The target was anti-sigma B factor from Franconibacter, possibly a single domain of it.

Target sequence: MNGSVTFPAALSALPDIAQWLAQHMAPLPVDDAWRYALDLAVCEAAANIIRHALNEQSDCVFSVSFERQPDEVRVEFTDRGAPMPEGAIQRAWNKIGSDSEMDLESGRGVMLILLSVDEFNIARQDGENHTTLIKRTDY

Starting nanobody, numbered sequentially along the chain: QVQLQESGGGLVQAGGSLRLSCAASGSIDKSSVLGWYRQAPGKQRELVAVINEEKALYADSVKGRFTISRDNAKNTVYLQMDSLRPEDTAVYYCNALNIRNLDDEYWGQGTQVTVSS

A model of the two together, with the target as the first chain:
């Protein structure tokens, strides 16, 4: 994938992802609120991959790409971690507010992503998880 | 430090309406996510509705019946609850989460809503 970069499955990589994203967002004709929303969603999605798909195994990696289209931005993660069961986003959504530490972390991340971007999708293909975030720029 | 105070709870007949208010005693960042959660006896606390500057999200069980809104001038978040059902009976909690510092989260003490059949 042209323009893809790779990060280790460690939470310490999150600041590096944020810096990478900031460089790609710099030329966009969007305001700071838009930029912060995408940054939050990307960081929450990366944290989900690190914690749940790759279990913080820092010798595992995932990749992320940034694509600007005429009316939107697409950020896509790719990993070879544990598959996301069908309906997992909906189930995480349904458990937001739960007292369980595991459910709370998953639900809050999903909530923040859904509040911040226009589309959020996780799909499995050929042994890879693909996490896609889409935010429109034509408001 | 921010304190959240809920009000507006009470006893209401099924099909009725209530409006909950949550007033903050300190400054809340405009970018904060504000929300209402509820907990019925013997059940886990669940999200009811959340709002940021751009949009609101609702639990499926309340969509179309409940409306969250925010008045930044009054530093207050509201939950309008219409077409109430007995299963809406719970303690309702106000929540504020600073998205620029996720450790900066505040909860109210809750207000009881009881819907009789």
């Amino acid at each position: 994938m042209n323009g893809s970069v790779t990060f280790p499955a460690a939470l310490s990589a999150l600041p590096d992802i944020a810096q990478w994203l900031a460089q790609h967002m710099a030329p966009l004709p969007v305001d700071d609120a838009w930029r912060y929303a995408l940054d939050l969603a990307v960081c929450e999605a990366a944290a989900n991959i690190i914690r749940h798909a790759l279990n913080e195994q820092s010798d595992c990696v995932f990749s992320v790409s940034f694509e600007r289209q005429p009316d939107e931005v697409r950020v896509e993660f790719t990993d070879r971690g544990a598959p996301m069961p069908e309906g997992a986003i909906q189930r995480a959504w349904n458990k937001i507010g739960s007292d369980s530490e595991m459910d709370l972390e998953s639900g809050r991340g999903v909530m923040l992503i859904l509040l911040s971007v226009d589309e959020f999708n996780i799909a499995r293909q050929d042994g890879e998880n693909h996490t896609t975030l889409i935010k429109r720029t034509d408001y | 430090q921010v304190q959240l105070q809920e009000s507006g709870g009470g006893l209401v007949q099924a099909g009725g309406s209530l409006r909950l208010s949550c007033a903050a005693s300190g400054s809340i960042d405009k970018s904060s996510v504000l929300g209402w959660y509820r907990q019925a006896p013997g059940k886990q606390r669940e999200l009811v509705a959340v709002i940021n500057e751009e949009k609101a999200l609702y639990a499926d069980s309340v969509k179309g019946r409940f409306t969250i809104s925010r008045d930044n001038a009054k530093n207050t978040v509201y939950l309008q609850m219409d077409s109430l059902r007995p299963e809406d009976t719970a303690v309702y909690y106000c929540n504020a989460l600073n998205i620029r510092n996720l450790d900066d989260e505040y909860w109210g003490q809750g207000t009881q809503v009881t819907v009789s059949s």

All structures and outcomes were computed, and none was tested by experiment.

The first step changed the nanobody's N to Y at position 52 and L to V at position 57. The modelled interface deteriorated sharply. In CDR2, N52 had hydrogen-bonded to the backbone of target L115, and L57 had rested against target W93, L114 and L115. The variant could not be placed reliably, leaving the cause unclear.

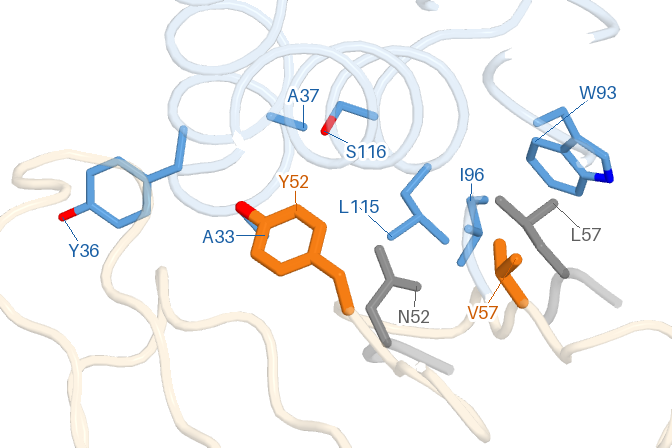
Mutations N to Y at 52 and L to V at 57 near target W93 and L115, with old side chains gray, new ones orange and target residues blue. Throughout, dashed lines are the polar contacts of just the one model drawn; the text goes by what most predictions agree on, which may be fewer bonds.

The next step, again from the starting sequence, changed L to T at position 57 and Y to W at position 58. Predicted binding was weaker. T57 no longer reached target L114, and position 58 still only grazed target W93. Framework R45 also lost its salt bridge to target D99. Small, polar threonine may have covered the hydrophobic patch poorly.

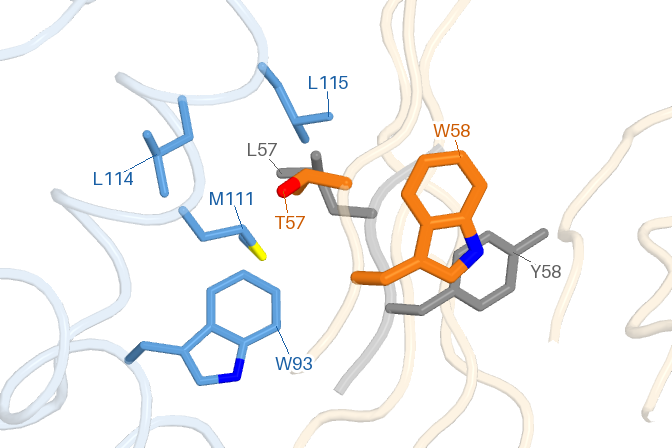
Mutations L to T at 57 and Y to W at 58, with target W93, L114 and L115.

Mutating E to S at position 54, L to I at position 97 and L to K at position 102 left predicted binding about level. S54 gave up a salt bridge to target K135, and I97 kept the contact with target R108. K102 traded packing against target L112 for a salt bridge to target E44. These changes may have offset one another, and none was kept.

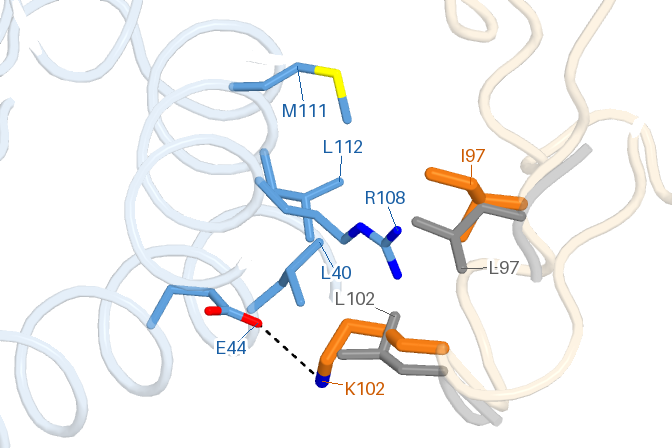
Mutations L to K at 102 and L to I at 97, with target E44, R108 and L112.

With V to Y at position 50 and N to I at position 52, the nanobody was far less likely to bind, by the model. No dependable pose emerged. V50 had sat against target M111 and L115, where an aromatic ring might not have fitted.

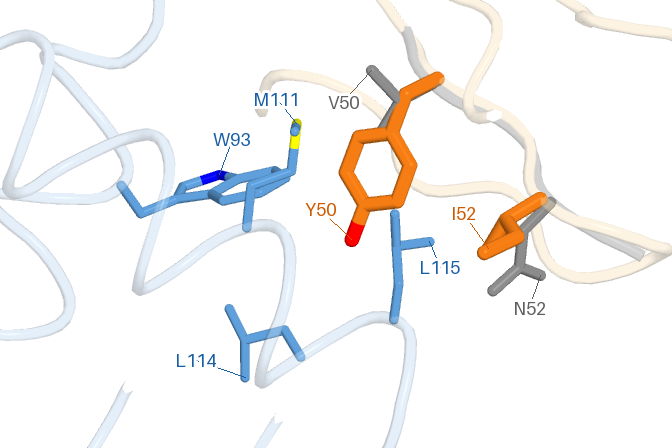
Mutations V to Y at 50 and N to I at 52, overlaid on the earlier pose, with target M111 and L115.

Changing K to V at position 55 and I to Q at position 99 made little predicted difference. V55 still touched target L115 but lacked lysine's hydrogen bonds to the target backbone at L114 and V117. Q99 kept target L40 and lost Y36. These losses did not explain the unchanged outcome, and the parent sequence stayed.

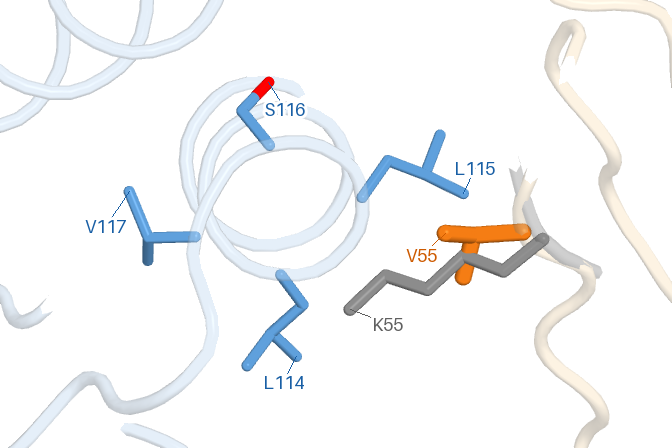
Mutation K to V at 55, with target L114, L115 and V117.

The following step, V to M at position 33 and L to T at position 97, brought a predicted loss. In CDR1, M33 reached beyond target L115 to M111 and L112, while T97 in CDR3 lost contact with target R108. Methionine's wider reach was apparently not enough to make the pair favorable.

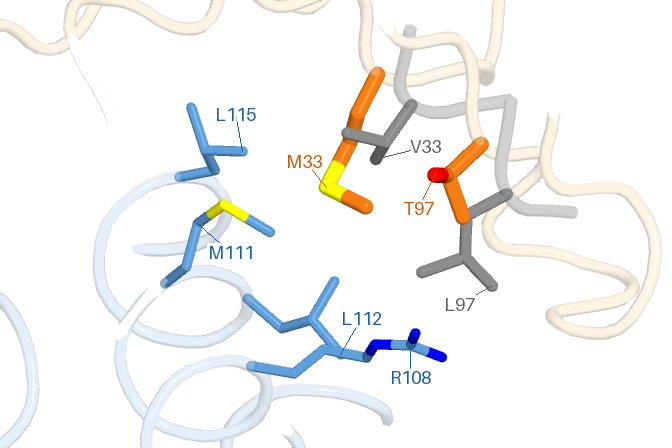
Mutations V to M at 33 and L to T at 97, with target R108, M111, L112 and L115.

Next came K to S at position 30 and I to T at position 99, and the modelled interface improved. Neither residue at position 30 engaged the target steadily. T99 preserved the backbone hydrogen bond to target Y36 and the packing against Y36 and L40, and added a side-chain hydrogen bond to Y36. Nanobody S31 also settled against that tyrosine. A better hold on this helix plausibly helped, and the variant became the parent sequence.

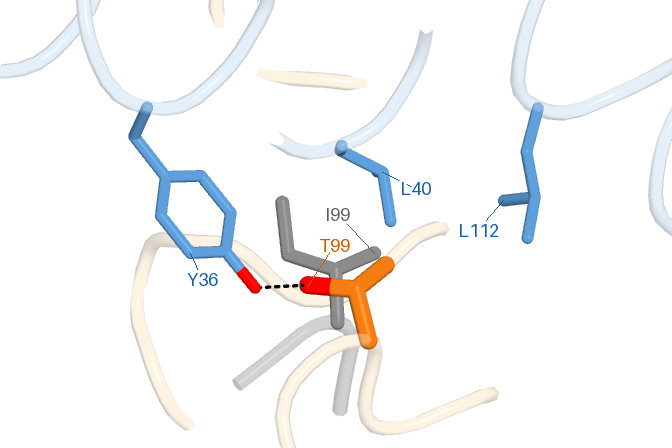
Mutation I to T at 99, with target Y36 and L40.

Mutating S to T at position 31, N to L at position 52 and T to I at position 99 made predicted binding stronger. T31 touched target A33 as well as Y36. L52 stayed against target L115 without asparagine's hydrogen bond, and I99 gave up its hydrogen bonds to target Y36 while adding contact with A37. Broader nonpolar contact may have outweighed these losses and that of nanobody E54's salt bridge, though no mutation was isolated. All three entered the parent sequence.

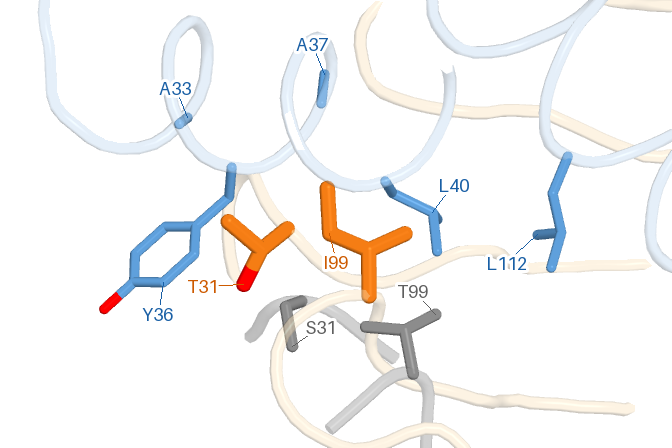
Mutations T to I at 99 and S to T at 31, with target A33, Y36, A37 and L40.

A step combining K to E at position 55 and L to M at position 57 produced a large predicted loss. M57 retained leucine's partners, but E55 lost the hydrogen bonds to the target backbone and put a negative charge near target D118. Since valine had been tolerated there, repulsion was a likelier cause than the missing bonds alone. Framework R45 also lost its hydrogen bonds to target G97 and S98.

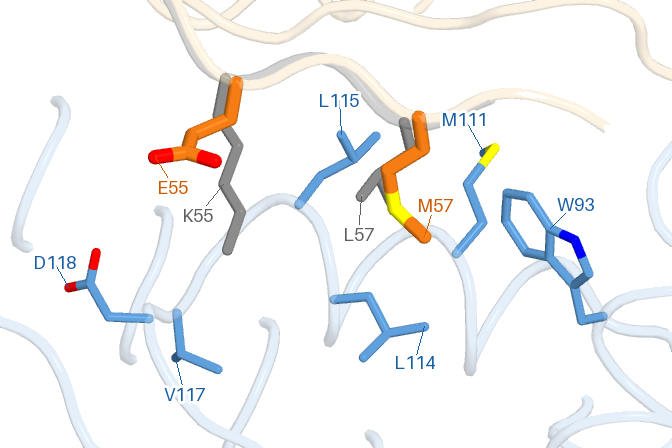
Mutations K to E at 55 and L to M at 57, with target W93, L115 and D118.

After T to L at position 31, Y to F at position 58 and L to G at position 97, the modelled interface deteriorated. L31 kept threonine's partners and F58 remained peripheral. G97 lost leucine's faint contact with target R108 and L112, and nanobody E105 lost a salt bridge to R108. Glycine may have loosened CDR3.

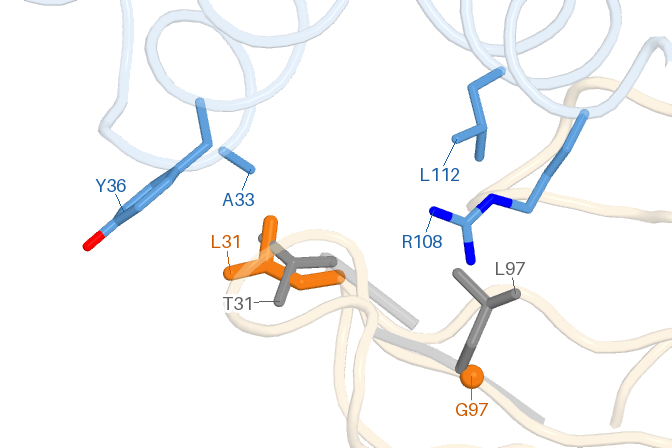
Mutations T to L at 31 and L to G at 97, with target A33, Y36, R108 and L112.

Mutations of L to N at position 52, L to P at position 57 and I to F at position 99 weakened predicted binding. N52 recovered its hydrogen bond, P57 kept leucine's partners, and nanobody K55 gained a salt bridge to target D118. However, F99 exchanged target A37 for L112, and nanobody T31 left target A33 and Y36. The ring may have disturbed the fit against that helix.

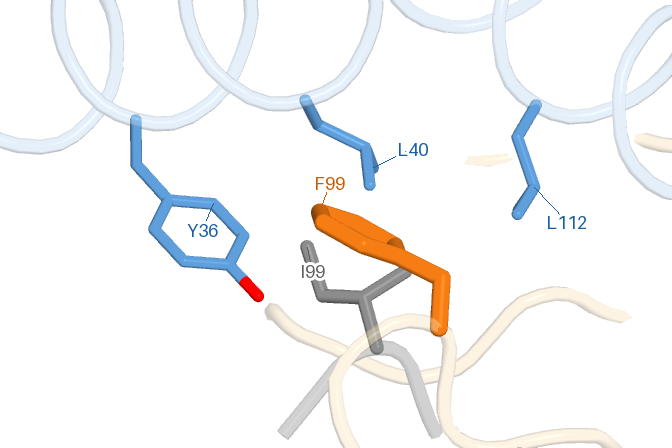
Mutation I to F at 99, with the old binder overlaid on the new pose beside target Y36, L40 and L112.

The next step changed I to V at position 51, L to I at position 52 and L to I at position 102. The variant was less likely to bind, by the model. V51 lost a marginal contact with target L115, which I52 still touched. I102 added target L40 and R108, but nanobody T31 slipped off target Y36. The contacts gave no clear explanation.

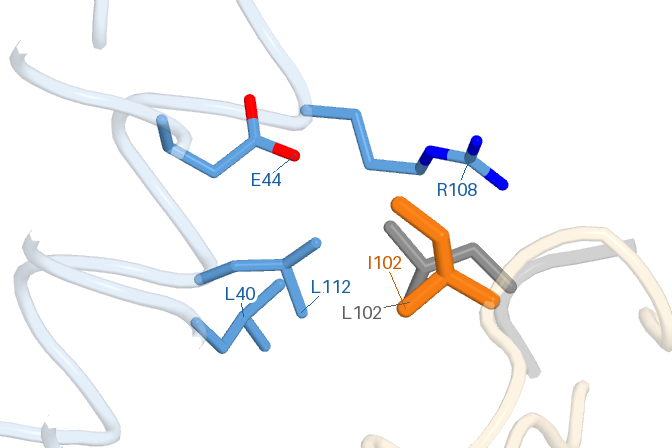
Mutation L to I at 102, with target L40, R108 and L112.

Predicted binding fell with S to T at position 30 and V to A at position 33. T30 made no lasting contact, and the shorter side chain at 33 scarcely reached target L115. Nanobody T31 and I99 both lost target Y36, suggesting that valine had helped to seat the neighboring loops.

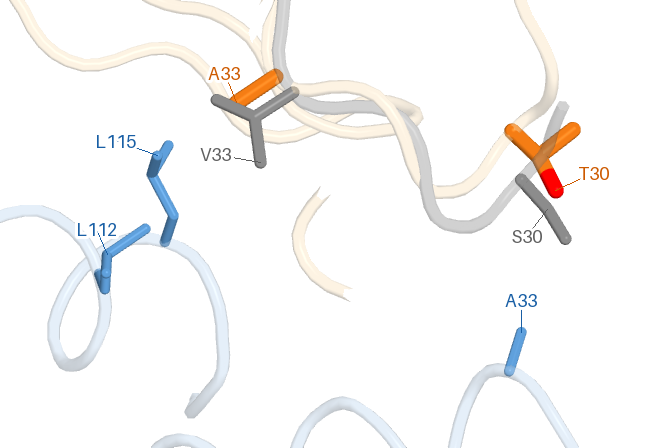
Mutations V to A at 33 and S to T at 30, with target A33, L112 and L115.

With L to Y at position 52 and L to W at position 102, the modelled interface deteriorated greatly. Y52 remained on target L115, and W102 spread from target L112 to E105, R108 and G109. Yet framework R45 and L47 lost their backbone hydrogen bonds to target S98 and I96. The bulky rings may have shifted the nanobody away from that loop.

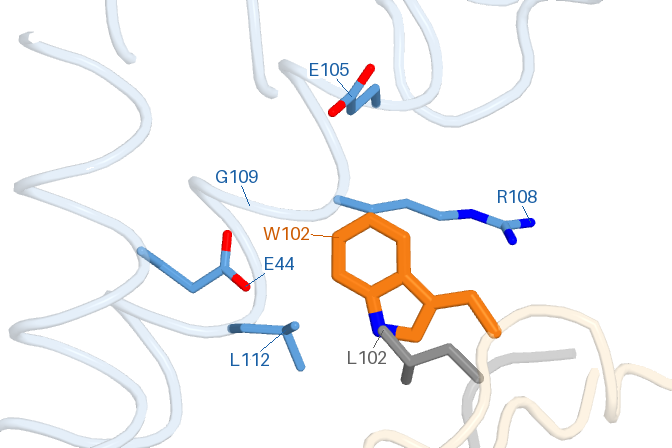
Mutation L to W at 102, with the old binder overlaid on the new pose beside target E105, R108, G109 and L112.

Changing K to M at position 55 and L to E at position 102 left predicted binding much weaker. M55 lost the hydrogen bonds to the target backbone and only brushed target L115. E102 left target L112, and nanobody R100 left target Y36. Glutamate was probably ill suited to a site near target E44, where lysine had formed a salt bridge.

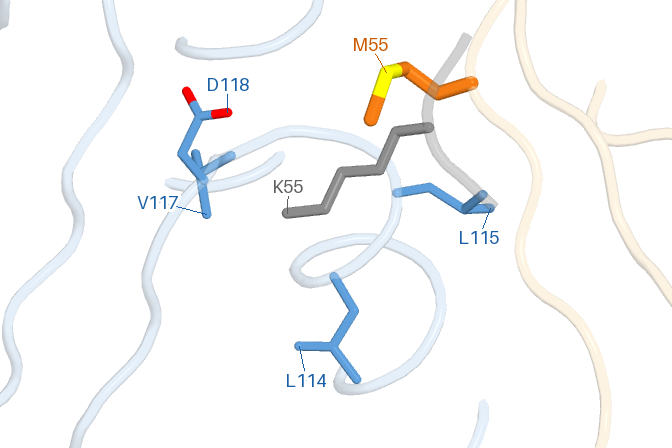
Mutation K to M at 55, with target L114, L115 and V117.

Mutating S to W at position 30, V to I at position 50 and I to V at position 99 led to a steep predicted loss. W30 reached target A33 and Y36, while nanobody T31 lost A33. I50 kept valine's partners, V99 fell short of target A37, and framework L47 lost its backbone hydrogen bond to target I96. Crowding at 30 or 50 may have displaced the nanobody.

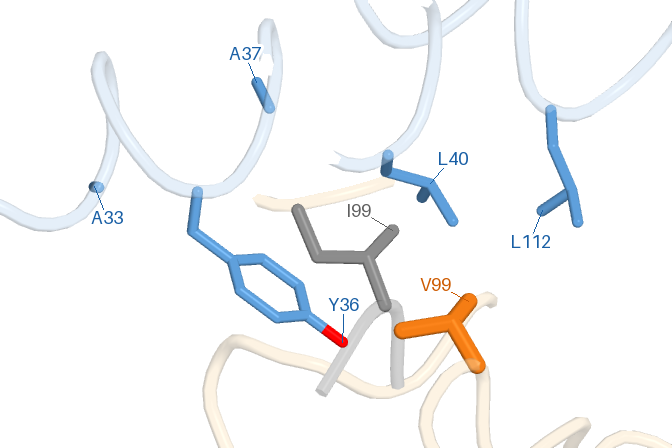
Mutation I to V at 99, with target Y36, A37 and L40.

The best design was the parent sequence from the eighth step, carrying K to S at position 30, S to T at position 31 and N to L at position 52. Its interface was modelled confidently, and its predicted binding was far stronger than at the start.

Final sequence: QVQLQESGGGLVQAGGSLRLSCAASGSIDSTSVLGWYRQAPGKQRELVAVILEEKALYADSVKGRFTISRDNAKNTVYLQMDSLRPEDTAVYYCNALNIRNLDDEYWGQGTQVTVSS

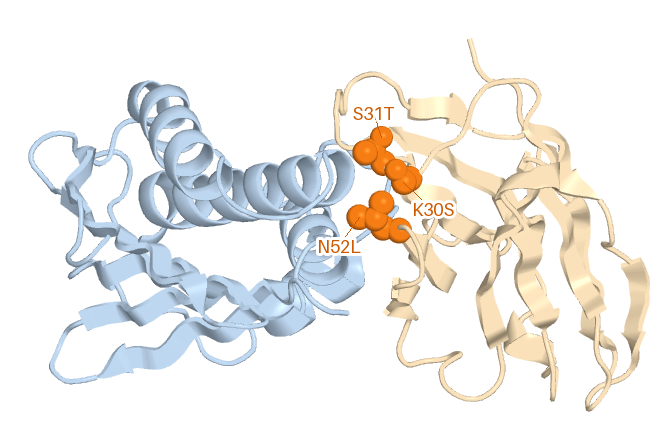
The final complex, with the target pale blue, the nanobody pale orange and side chains that differ from the start as orange spheres.

For this target, the predictions favored moderately sized aliphatic side chains around its L115, supplied by nanobody V33, V50, L52 and L57, with L102 against the target's L112. The target helix bearing A33, Y36, A37 and L40 was best served by a small residue at nanobody position 31 and isoleucine or threonine at 99, supported by R100. Framework Y37, Q44, R45 and L47 held the target's I96 to S98 loop, largely through hydrogen bonds, and nanobody E105 paired with target R108. Lysine suited nanobody position 55, although valine was tolerated.

The predictions argued against acidic residues at nanobody positions 55 and 102, aromatic rings at 30, 50, 52, 99 and 102, and smaller residues at 33, 57 and 97. Because mutations always came in combination, these preferences remained inferences. Extra contact at one position often accompanied losses elsewhere, so the model favored side chains that fitted without disturbing the rest of the interface.